# Mutating an antibody Fv against a DUF4224 domain-containing protein

The starting design is an antibody Fv set against a DUF4224 domain-containing protein, at a loop and its flanking helices. All structures and effects on binding described here come from computation, not from laboratory tests. Residues are numbered sequentially along each chain, not by an antibody scheme.

Target sequence: MYLTAEQLSELTGLRPNQRAAIRRWLASRGWVFTTSATGFPQVLTRYHDARMMGQIAASQEQAAEIEPNYGAFAK

Starting design: VH: EVQLQQSGTVLARPGASVKMSCKASGYTFTDYEIHWVKQRPGQGLEWIGTIDMQEVEPSYNQKFKGKAKLTAVTSASTAYMEVSSLTNEDSAVYYCTRIPGGGPLALDYWGQGTSVTVSS VL: DVLMTQTPLSLPVSLGDQASISCRSSQSLGKSNGNTFLEWYLQKPGQSPKLLIYKVSNRDSGVPDRFSGSGSGTDFTLKISRVEAEDLGVYYCFQGYVQDTFGGGTKLEIK

This is the structural model for those sequences.
Amino acid sequence: MYLTAEQLSELTGLRPNQRAAIRRWLASRGWVFTTSATGFPQVLTRYHDARMMGQIAASQEQAAEIEPNYGAFAK
Amino acid sequence: EVQLQQSGTVLARPGASVKMSCKASGYTFTDYEIHWVKQRPGQGLEWIGTIDMQEVEPSYNQKFKGKAKLTAVTSASTAYMEVSSLTNEDSAVYYCTRIPGGGPLALDYWGQGTSVTVSS
Amino acid sequence: DVLMTQTPLSLPVSLGDQASISCRSSQSLGKSNGNTFLEWYLQKPGQSPKLLIYKVSNRDSGVPDRFSGSGSGTDFTLKISRVEAEDLGVYYCFQGYVQDTFGGGTKLEIK
Repeated sequence: MYLTAEQLSELTGLRPNQRAAIRRWLASRGWVFTTSATGFPQVLTRYHDARMMGQIAASQEQAAEIEPNYGAFAK
Repeated sequence: EVQLQQSGTVLARPGASVKMSCKASGYTFTDYEIHWVKQRPGQGLEWIGTIDMQEVEPSYNQKFKGKAKLTAVTSASTAYMEVSSLTNEDSAVYYCTRIPGGGPLALDYWGQGTSVTVSS
Repeated sequence: DVLMTQTPLSLPVSLGDQASISCRSSQSLGKSNGNTFLEWYLQKPGQSPKLLIYKVSNRDSGVPDRFSGSGSGTDFTLKISRVEAEDLGVYYCFQGYVQDTFGGGTKLEIK
């Protein structure tokens, strides 16, 4: 399930109906979210909880930090 | 100093449209939202909608969808509202006001209002 | 939609009296942890509205400390500890939580 507008307001300090400002707040802080057809940000509750407990942020960066195996490349 | 300068009084006929302006100065226009508020003579305040100035993205009170249209030209620091299919019920003063990015996060500066009179 | 009900509709006072204006919402306006977007505005005759109080109890810059706001849930109050002539006008409560809504207004006037 997604966070409610009230929960997003509690997280961001912004009004629940400020959908553009909430999207900018989330994006600027590296939150993963999707956007509904009406422009509201959709943040999964499980993702929010895990991130707030310190369990998530590293997993999305790990693939970009994998270094090439130079031995295999060199033949 | 923050200012919201609204366009002048409009006399209009039923069925016409009116487009009014709200020119902002004294702050970074694109960091804020502009809200529009209606006040009929002797009546209270009624919220029409808001427009985010970075995305130029409007949001409306359901009552005013199709009646009001919110736009902006950000390079001119100017927001616009067009009210269409005018009737006697649209005769009012229309205010623009802003939501700050910091501070109170409330409607902290208001324009002087644009008076619209619809007469047959 | 959130209905905002103000009482009284008209509040006659003598200068120097305390005034109290009530605003009730048809649903809870969230928690009291600073994210309750309940505001008070004053509109003096012939003028645009002006912000007095935001987030229930915070005075806007330049608003005298004789104005105070309080409340939570559905019940909110604006209090003026000693009314002055410049305080006369119509007071509106406003919620910015669900499809922004003004109350019907309370006219503060001299007896």

Heavy-chain CDR-H2 faces the target's Arg19, Ala20, Arg23 and Arg24, forming salt bridges through Asp52 and Glu57. Heavy-chain Glu33 hydrogen-bonds to target Gln18. Target Arg15 is surrounded by heavy-chain Ile99 and Leu105 and light-chain Phe37 and Glu39, while other light-chain residues reach target Glu6, Ser9 and Asn17. Each mutant is made from the running best and compared with it.

1. Heavy-chain E57Y is evaluated and is predicted to hurt binding. Glu57, in CDR-H2, forms salt bridges with target Arg19 and Arg23. Tyrosine instead rests against Arg19 and hydrogen-bonds to the target's Thr38 backbone, while heavy-chain Glu55 takes over Arg23. A neutral ring seems a poor substitute for a charge that serves two arginines. The starting design remains the running best.

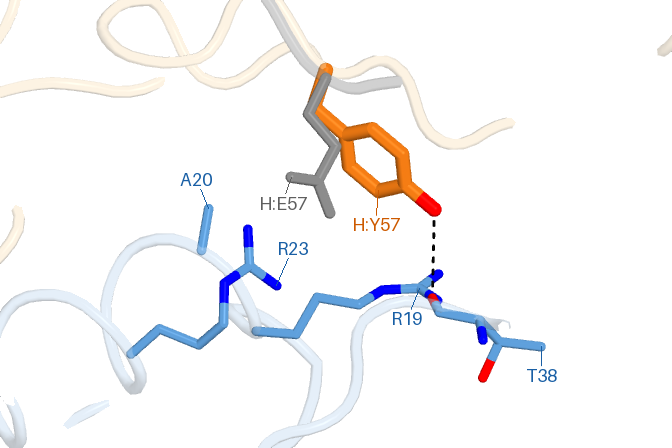
Heavy-chain E57Y with target Arg19, Ala20, Arg23 and Thr38, showing the old side chain in gray, the new in orange and target residues in blue. Each close-up shows one of several predicted models, with close polar atoms joined by dashes; some don't hold up in repeat predictions, and the text doesn't count them.

2. Given heavy-chain E57L and L107I, the binder is expected to bind worse. Leu57 forms neither salt bridge and only grazes target Arg19. Position 107, in CDR-H3, has no lasting target contact in either form, so the lost charge is the likelier cause. Both mutations are dropped.

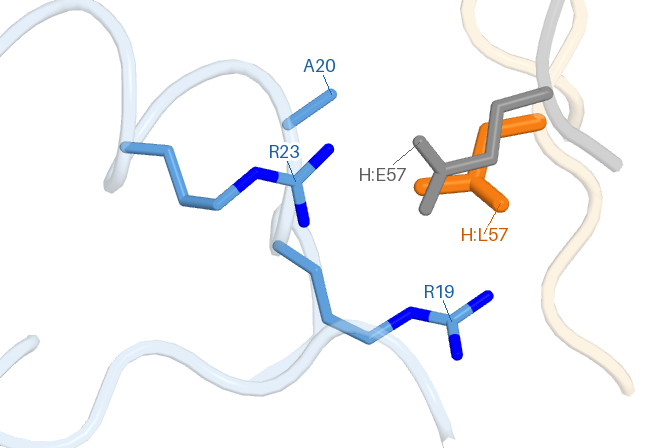
Heavy-chain E57L with target Arg19, Ala20 and Arg23.

3. In this binder, light-chain Y97F leaves predicted binding about the same. The CDR-L3 ring still lies against target Glu6 and Pro16, but without its hydroxyl it loses the hydrogen bond to Glu6. That bond appears dispensable, although a new salt bridge from heavy-chain Glu55 to target Arg24 may compensate. Tyr97 stays.

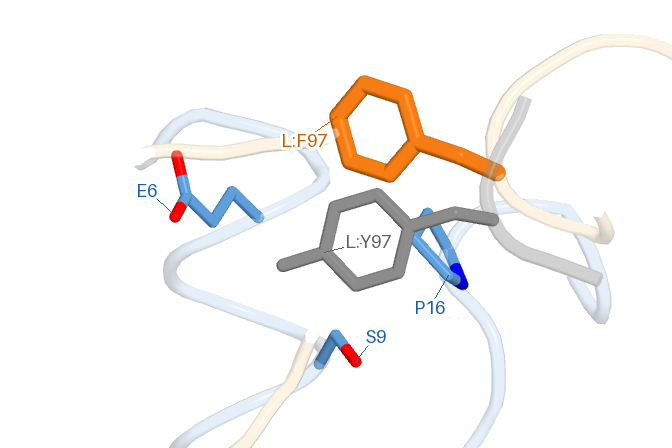
Light-chain Y97F with target Glu6, Ser9 and Pro16.

4. Heavy-chain A106G and light-chain D100A are evaluated together and hurt predicted binding. Position 106 only brushes target Arg15 before and after. In CDR-L3, alanine cannot make Asp100's hydrogen bond to target Asn17, and heavy-chain Leu105 also slips off target Leu14. Either the lost polar group or a more flexible CDR-H3 could be responsible, and neither mutation is kept.

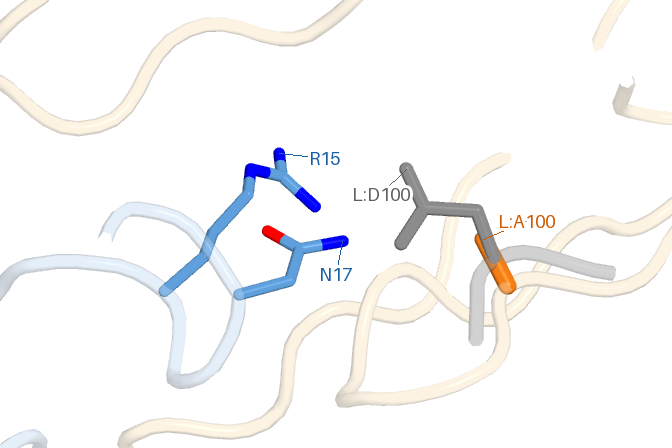
Light-chain D100A with target Arg15 and Asn17.

5. With heavy-chain V56T and I99V and light-chain G30S, the model expects weaker binding. Ile99, in CDR-H3, packs against target Arg15, whereas the shorter valine scarcely reaches Arg15 or Gln18. The other two positions contribute little direct contact, but light-chain Phe37 loses its packing on target Pro16. Looser packing is a plausible cause, though no mutation is isolated. The mutant is set aside.

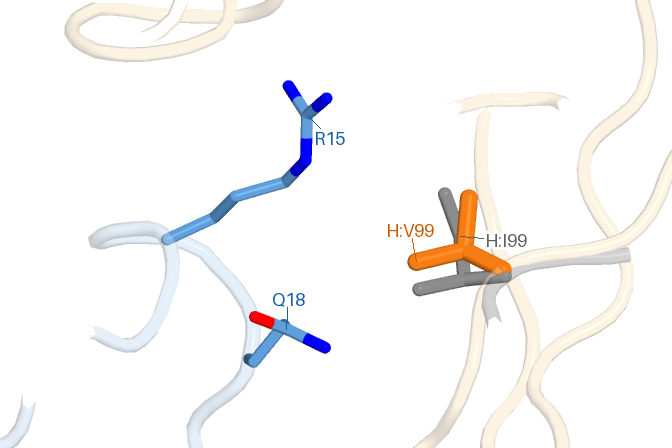
Heavy-chain I99V with target Arg15 and Gln18.

6. Heavy-chain S59Y with light-chain E39W reduces predicted binding. Tyr59 offers target Arg19 more surface than serine does. In CDR-L1, however, Trp39 replaces a salt bridge to target Arg15 with packing alone, and heavy-chain Leu105 loses its backbone hydrogen bond to that arginine. Added bulk probably cannot repay the lost charge pairing. Both mutations are discarded.

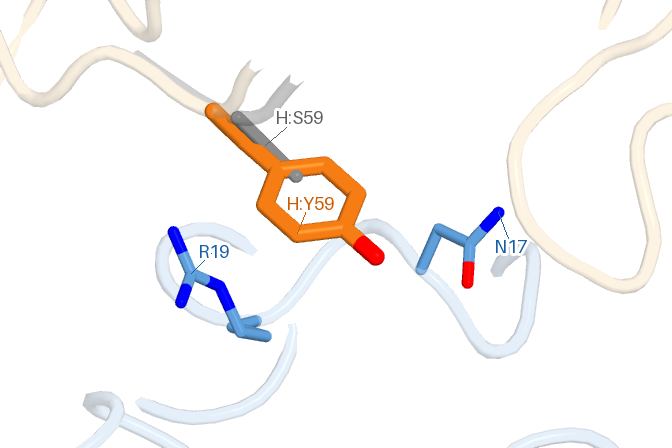
Heavy-chain S59Y with target Asn17 and Arg19.

7. Heavy-chain I99L is evaluated and is predicted to help binding. Isoleucine packs against target Arg15, while leucine reaches both Arg15 and Gln18. Heavy-chain Glu55 also gains a salt bridge to target Arg24. Leucine branches farther from the backbone, which may suit the space between these long target side chains better than isoleucine or valine. This mutant becomes the running best.

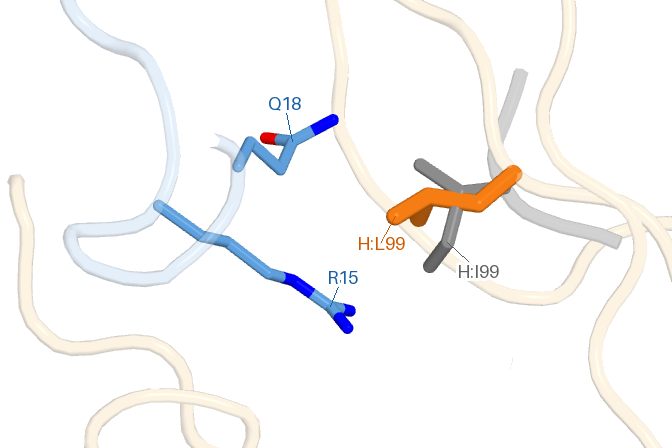
Heavy-chain I99L with target Arg15 and Gln18.

8. Given heavy-chain Q54P and light-chain Q99G and D100N, the binder is expected to bind better. Pro54 retains glutamine's packing against target Arg24, and heavy-chain Met53 gains a backbone hydrogen bond to that residue. Light-chain Gly99 makes a backbone hydrogen bond to target Asn17, which glutamine only grazes. Asn100 gives up both Asp100's bond to Asn17 and the salt bridge it has by now formed with target Arg15. Better backbone placement may outweigh these losses, but the credit cannot be divided. All three mutations are carried forward.

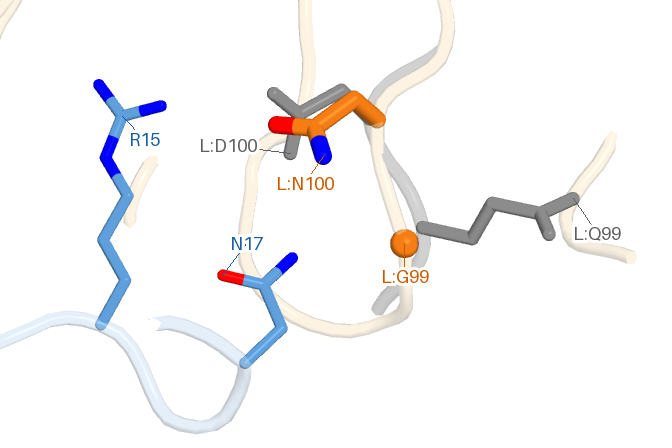
Light-chain D100N and Q99G with target Arg15 and Asn17.

9. In this binder, light-chain F37Y reduces predicted binding. Phe37, in CDR-L1, lies against target Leu14, Arg15 and Pro16. Tyrosine keeps the last two contacts but trades packing on Leu14 for a hydrogen bond to its backbone. That bond may not repay the cost of stripping water from the hydroxyl. Phe37 stays.

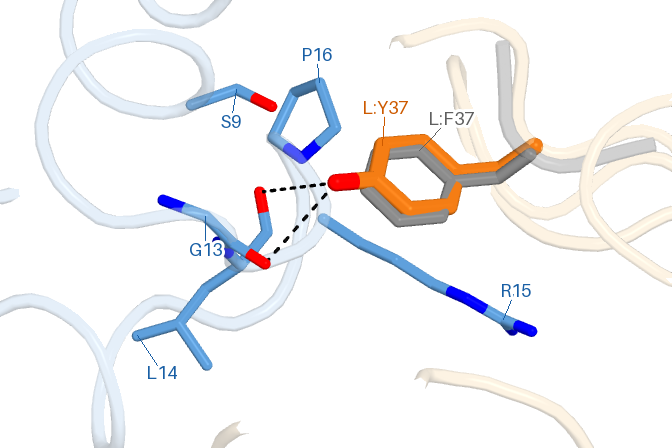
Light-chain F37Y with target Ser9, Gly13, Leu14, Arg15 and Pro16.

10. Light-chain E39H is evaluated and hurts predicted binding severely. The salt bridge to target Arg15 disappears, and histidine finds no lasting contact. Arg15 gains hydrogen bonds to light-chain Gly96 and Asn100 but loses the one to heavy-chain Leu105. As with tryptophan at position 39, neutral partners seem unable to replace the carboxylate. Glu39 is retained.

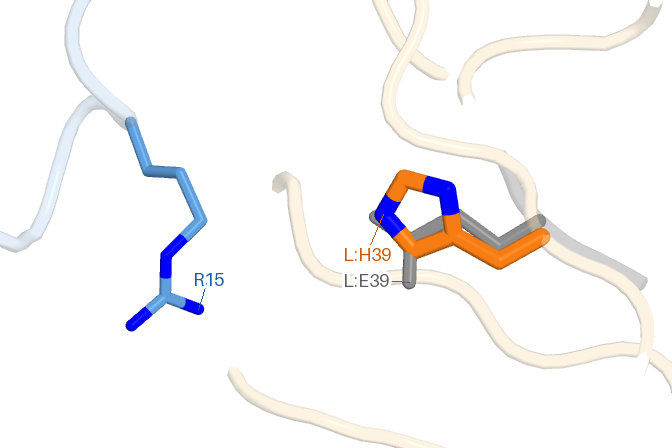
Light-chain E39H with target Arg15.

11. With heavy-chain Y32N and P100A, the model expects stronger binding. Neither position, in CDR-H1 and CDR-H3 respectively, holds a steady target contact before or after, and heavy-chain Leu99 loses its packing against target Arg15. The contacts do not explain the gain, which might come from altered loop shape. Both mutations join the running best.

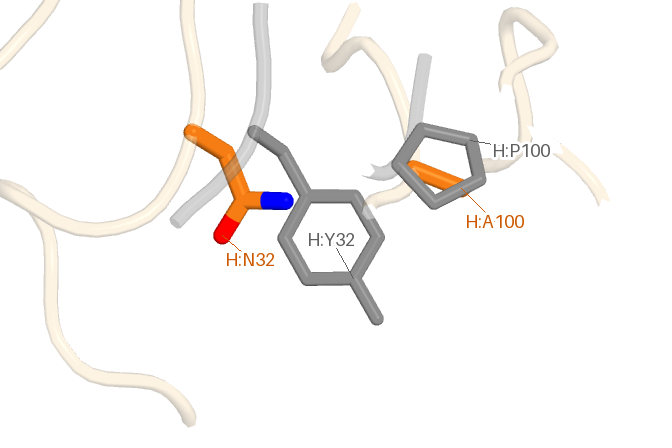
Heavy-chain Y32N and P100A, with no target residue near enough to draw.

12. Heavy-chain E33T with L105G greatly reduces predicted binding. The shorter Thr33, in CDR-H1, loses glutamate's hydrogen bond and packing with target Gln18. Gly105, in CDR-H3, keeps the backbone bond to target Arg15 but has no side chain to cover Leu14 and Arg15. Heavy-chain Asp52 also loses its salt bridge to target Arg24. These losses probably add up, and the mutant is dropped.

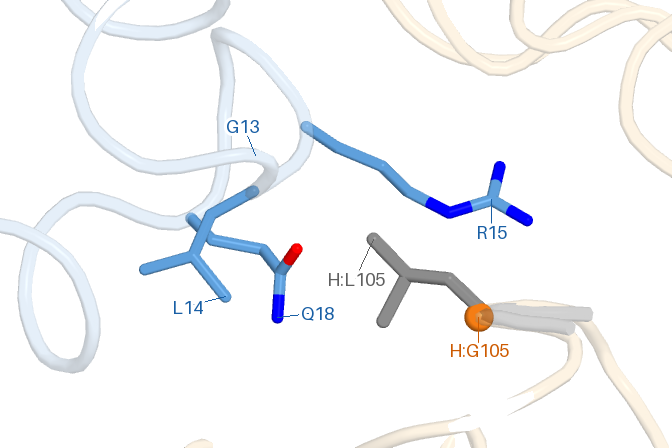
Heavy-chain L105G with target Gly13, Leu14, Arg15 and Gln18.

13. Heavy-chain E57P and L105I are evaluated with light-chain N35D, and the set hurts predicted binding. Ile105 preserves leucine's contacts. Pro57 exchanges its predecessor's salt bridges for a backbone hydrogen bond to target Arg19. Asp35, in CDR-L1, loses asparagine's hydrogen bonds to target Ser9, and heavy-chain Glu33 leaves target Gln18. The lost polar contacts are the likeliest explanation. None of the three is kept.

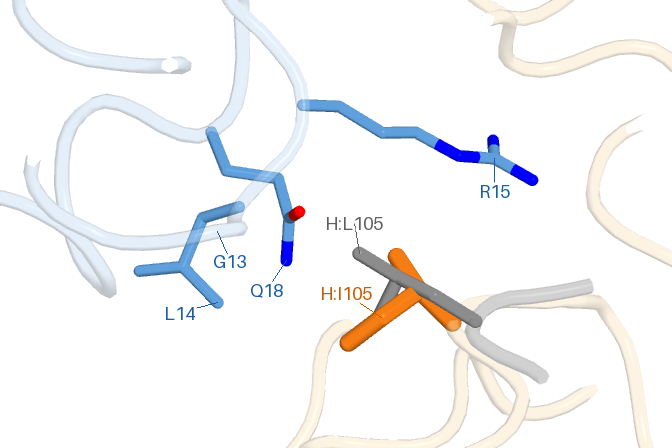
Heavy-chain L105I with target Gly13, Leu14, Arg15 and Gln18.

14. Given heavy-chain P58E and light-chain G96Q, the binder is expected to bind far worse. Glu58 keeps proline's backbone hydrogen bond to target Arg19. Gln96, in CDR-L3, packs against and hydrogen-bonds to target Arg15, which glycine only brushes. These contacts do not account for the decline. Proline and glycine both have unusual backbone preferences, so either replacement might disturb its loop. Both are discarded.

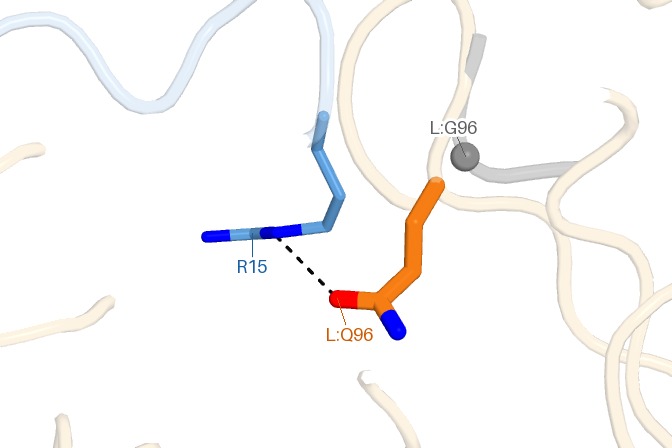
Light-chain G96Q with target Arg15.

15. In this binder, heavy-chain E57W sharply reduces predicted binding. Tryptophan abandons target Arg19 and Arg23 to lie against target Ala37, Thr38 and Gly39. Heavy-chain Glu55 picks up Arg23, but Pro58 loses its backbone bond to Arg19. Every replacement tried at position 57 removes the charge, which appears to matter more than any new surface. Glu57 stays.

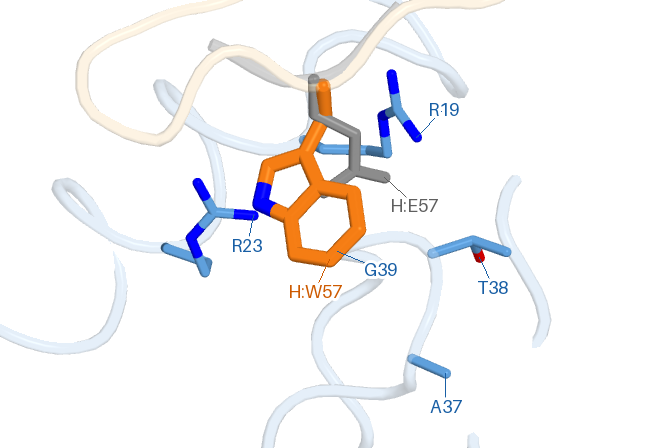
Heavy-chain E57W with target Arg19, Arg23, Ala37, Thr38 and Gly39, the old binder laid onto the new pose.

16. Heavy-chain L105V is evaluated and is predicted to hurt binding. Valine keeps the backbone bond and packing with target Arg15 but no longer reaches Leu14. This single mutation suggests that leucine's length matters, in agreement with the glycine mutant. Leu105 is retained.

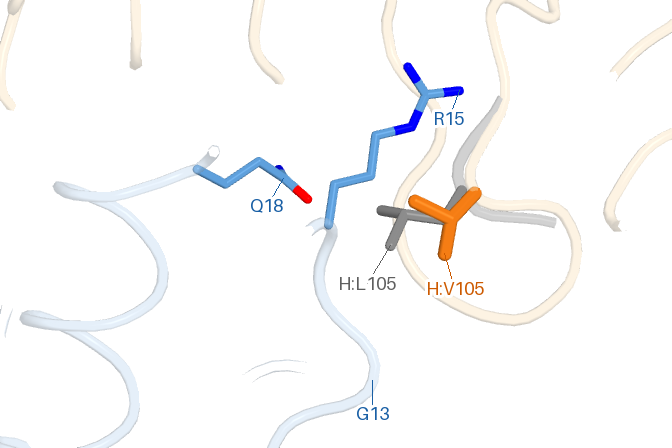
Heavy-chain L105V with target Gly13, Arg15 and Gln18, the old binder laid onto the new pose.

17. With heavy-chain P58L, the model expects much weaker binding. The backbone hydrogen bond to target Arg19 is lost, and heavy-chain Glu57 replaces Glu55 against target Ala20. The glutamate mutant at position 58 keeps that bond yet also fares badly, albeit with a second mutation, so proline's role may be to hold CDR-H2 in shape. Pro58 stays.

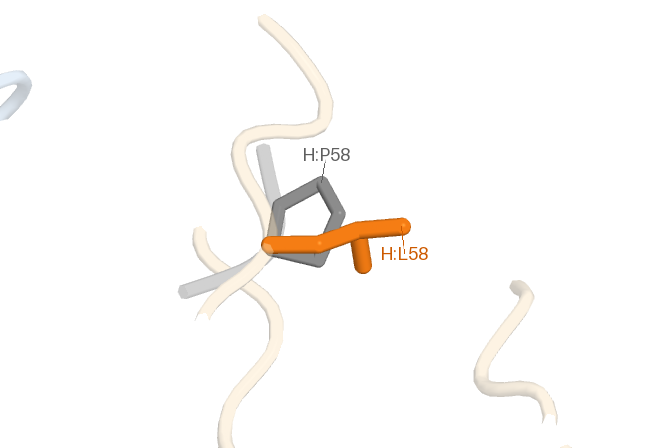
Heavy-chain P58L, with no target residue near enough to draw.

The best design overall is mutant 11, which carries heavy-chain Y32N, Q54P, I99L and P100A and light-chain Q99G and D100N. It is predicted to bind far better than the starting design, and its interface is modelled with confidence.

Final design: VH: EVQLQQSGTVLARPGASVKMSCKASGYTFTDNEIHWVKQRPGQGLEWIGTIDMPEVEPSYNQKFKGKAKLTAVTSASTAYMEVSSLTNEDSAVYYCTRLAGGGPLALDYWGQGTSVTVSS VL: DVLMTQTPLSLPVSLGDQASISCRSSQSLGKSNGNTFLEWYLQKPGQSPKLLIYKVSNRDSGVPDRFSGSGSGTDFTLKISRVEAEDLGVYYCFQGYVGNTFGGGTKLEIK

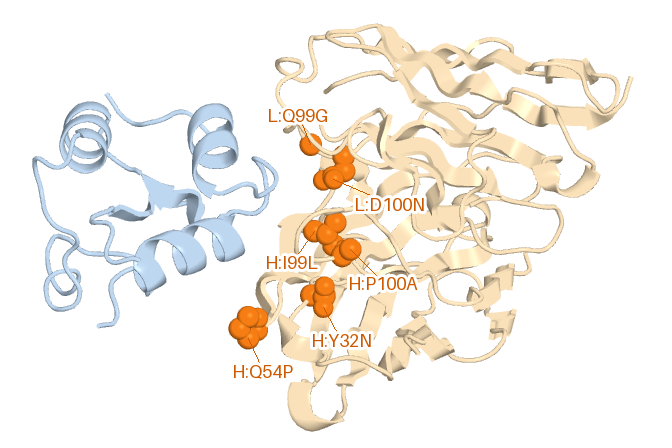
The whole final complex, with the target pale blue, the binder pale orange and side chains that differ from the start as orange spheres.

Against this target, the predictions favor acidic partners for the arginines, above all light-chain Glu39 for Arg15 and heavy-chain Glu57 for Arg19 and Arg23. Heavy-chain Asp52 pairs with target Arg24, though it is never mutated. Over the target's Leu14 to Pro16, they favor well-fitted nonpolar side chains, namely heavy-chain Leu105 and light-chain Phe37, with a ring at light-chain 97 whose hydroxyl seems optional. Leucine is preferred at heavy-chain 99, although its contacts do not persist in the final model.

The predictions also favor proline at heavy-chain 58. With less certainty, because the evidence comes from combined mutations, they support heavy-chain Glu33 at target Gln18, light-chain Asn35 at target Ser9, and glycines at light-chain 96 and 99. They disfavor trading the Glu39 or Glu57 salt bridges for bulk, shortening heavy-chain Leu105, and adding a hydroxyl to light-chain Phe37.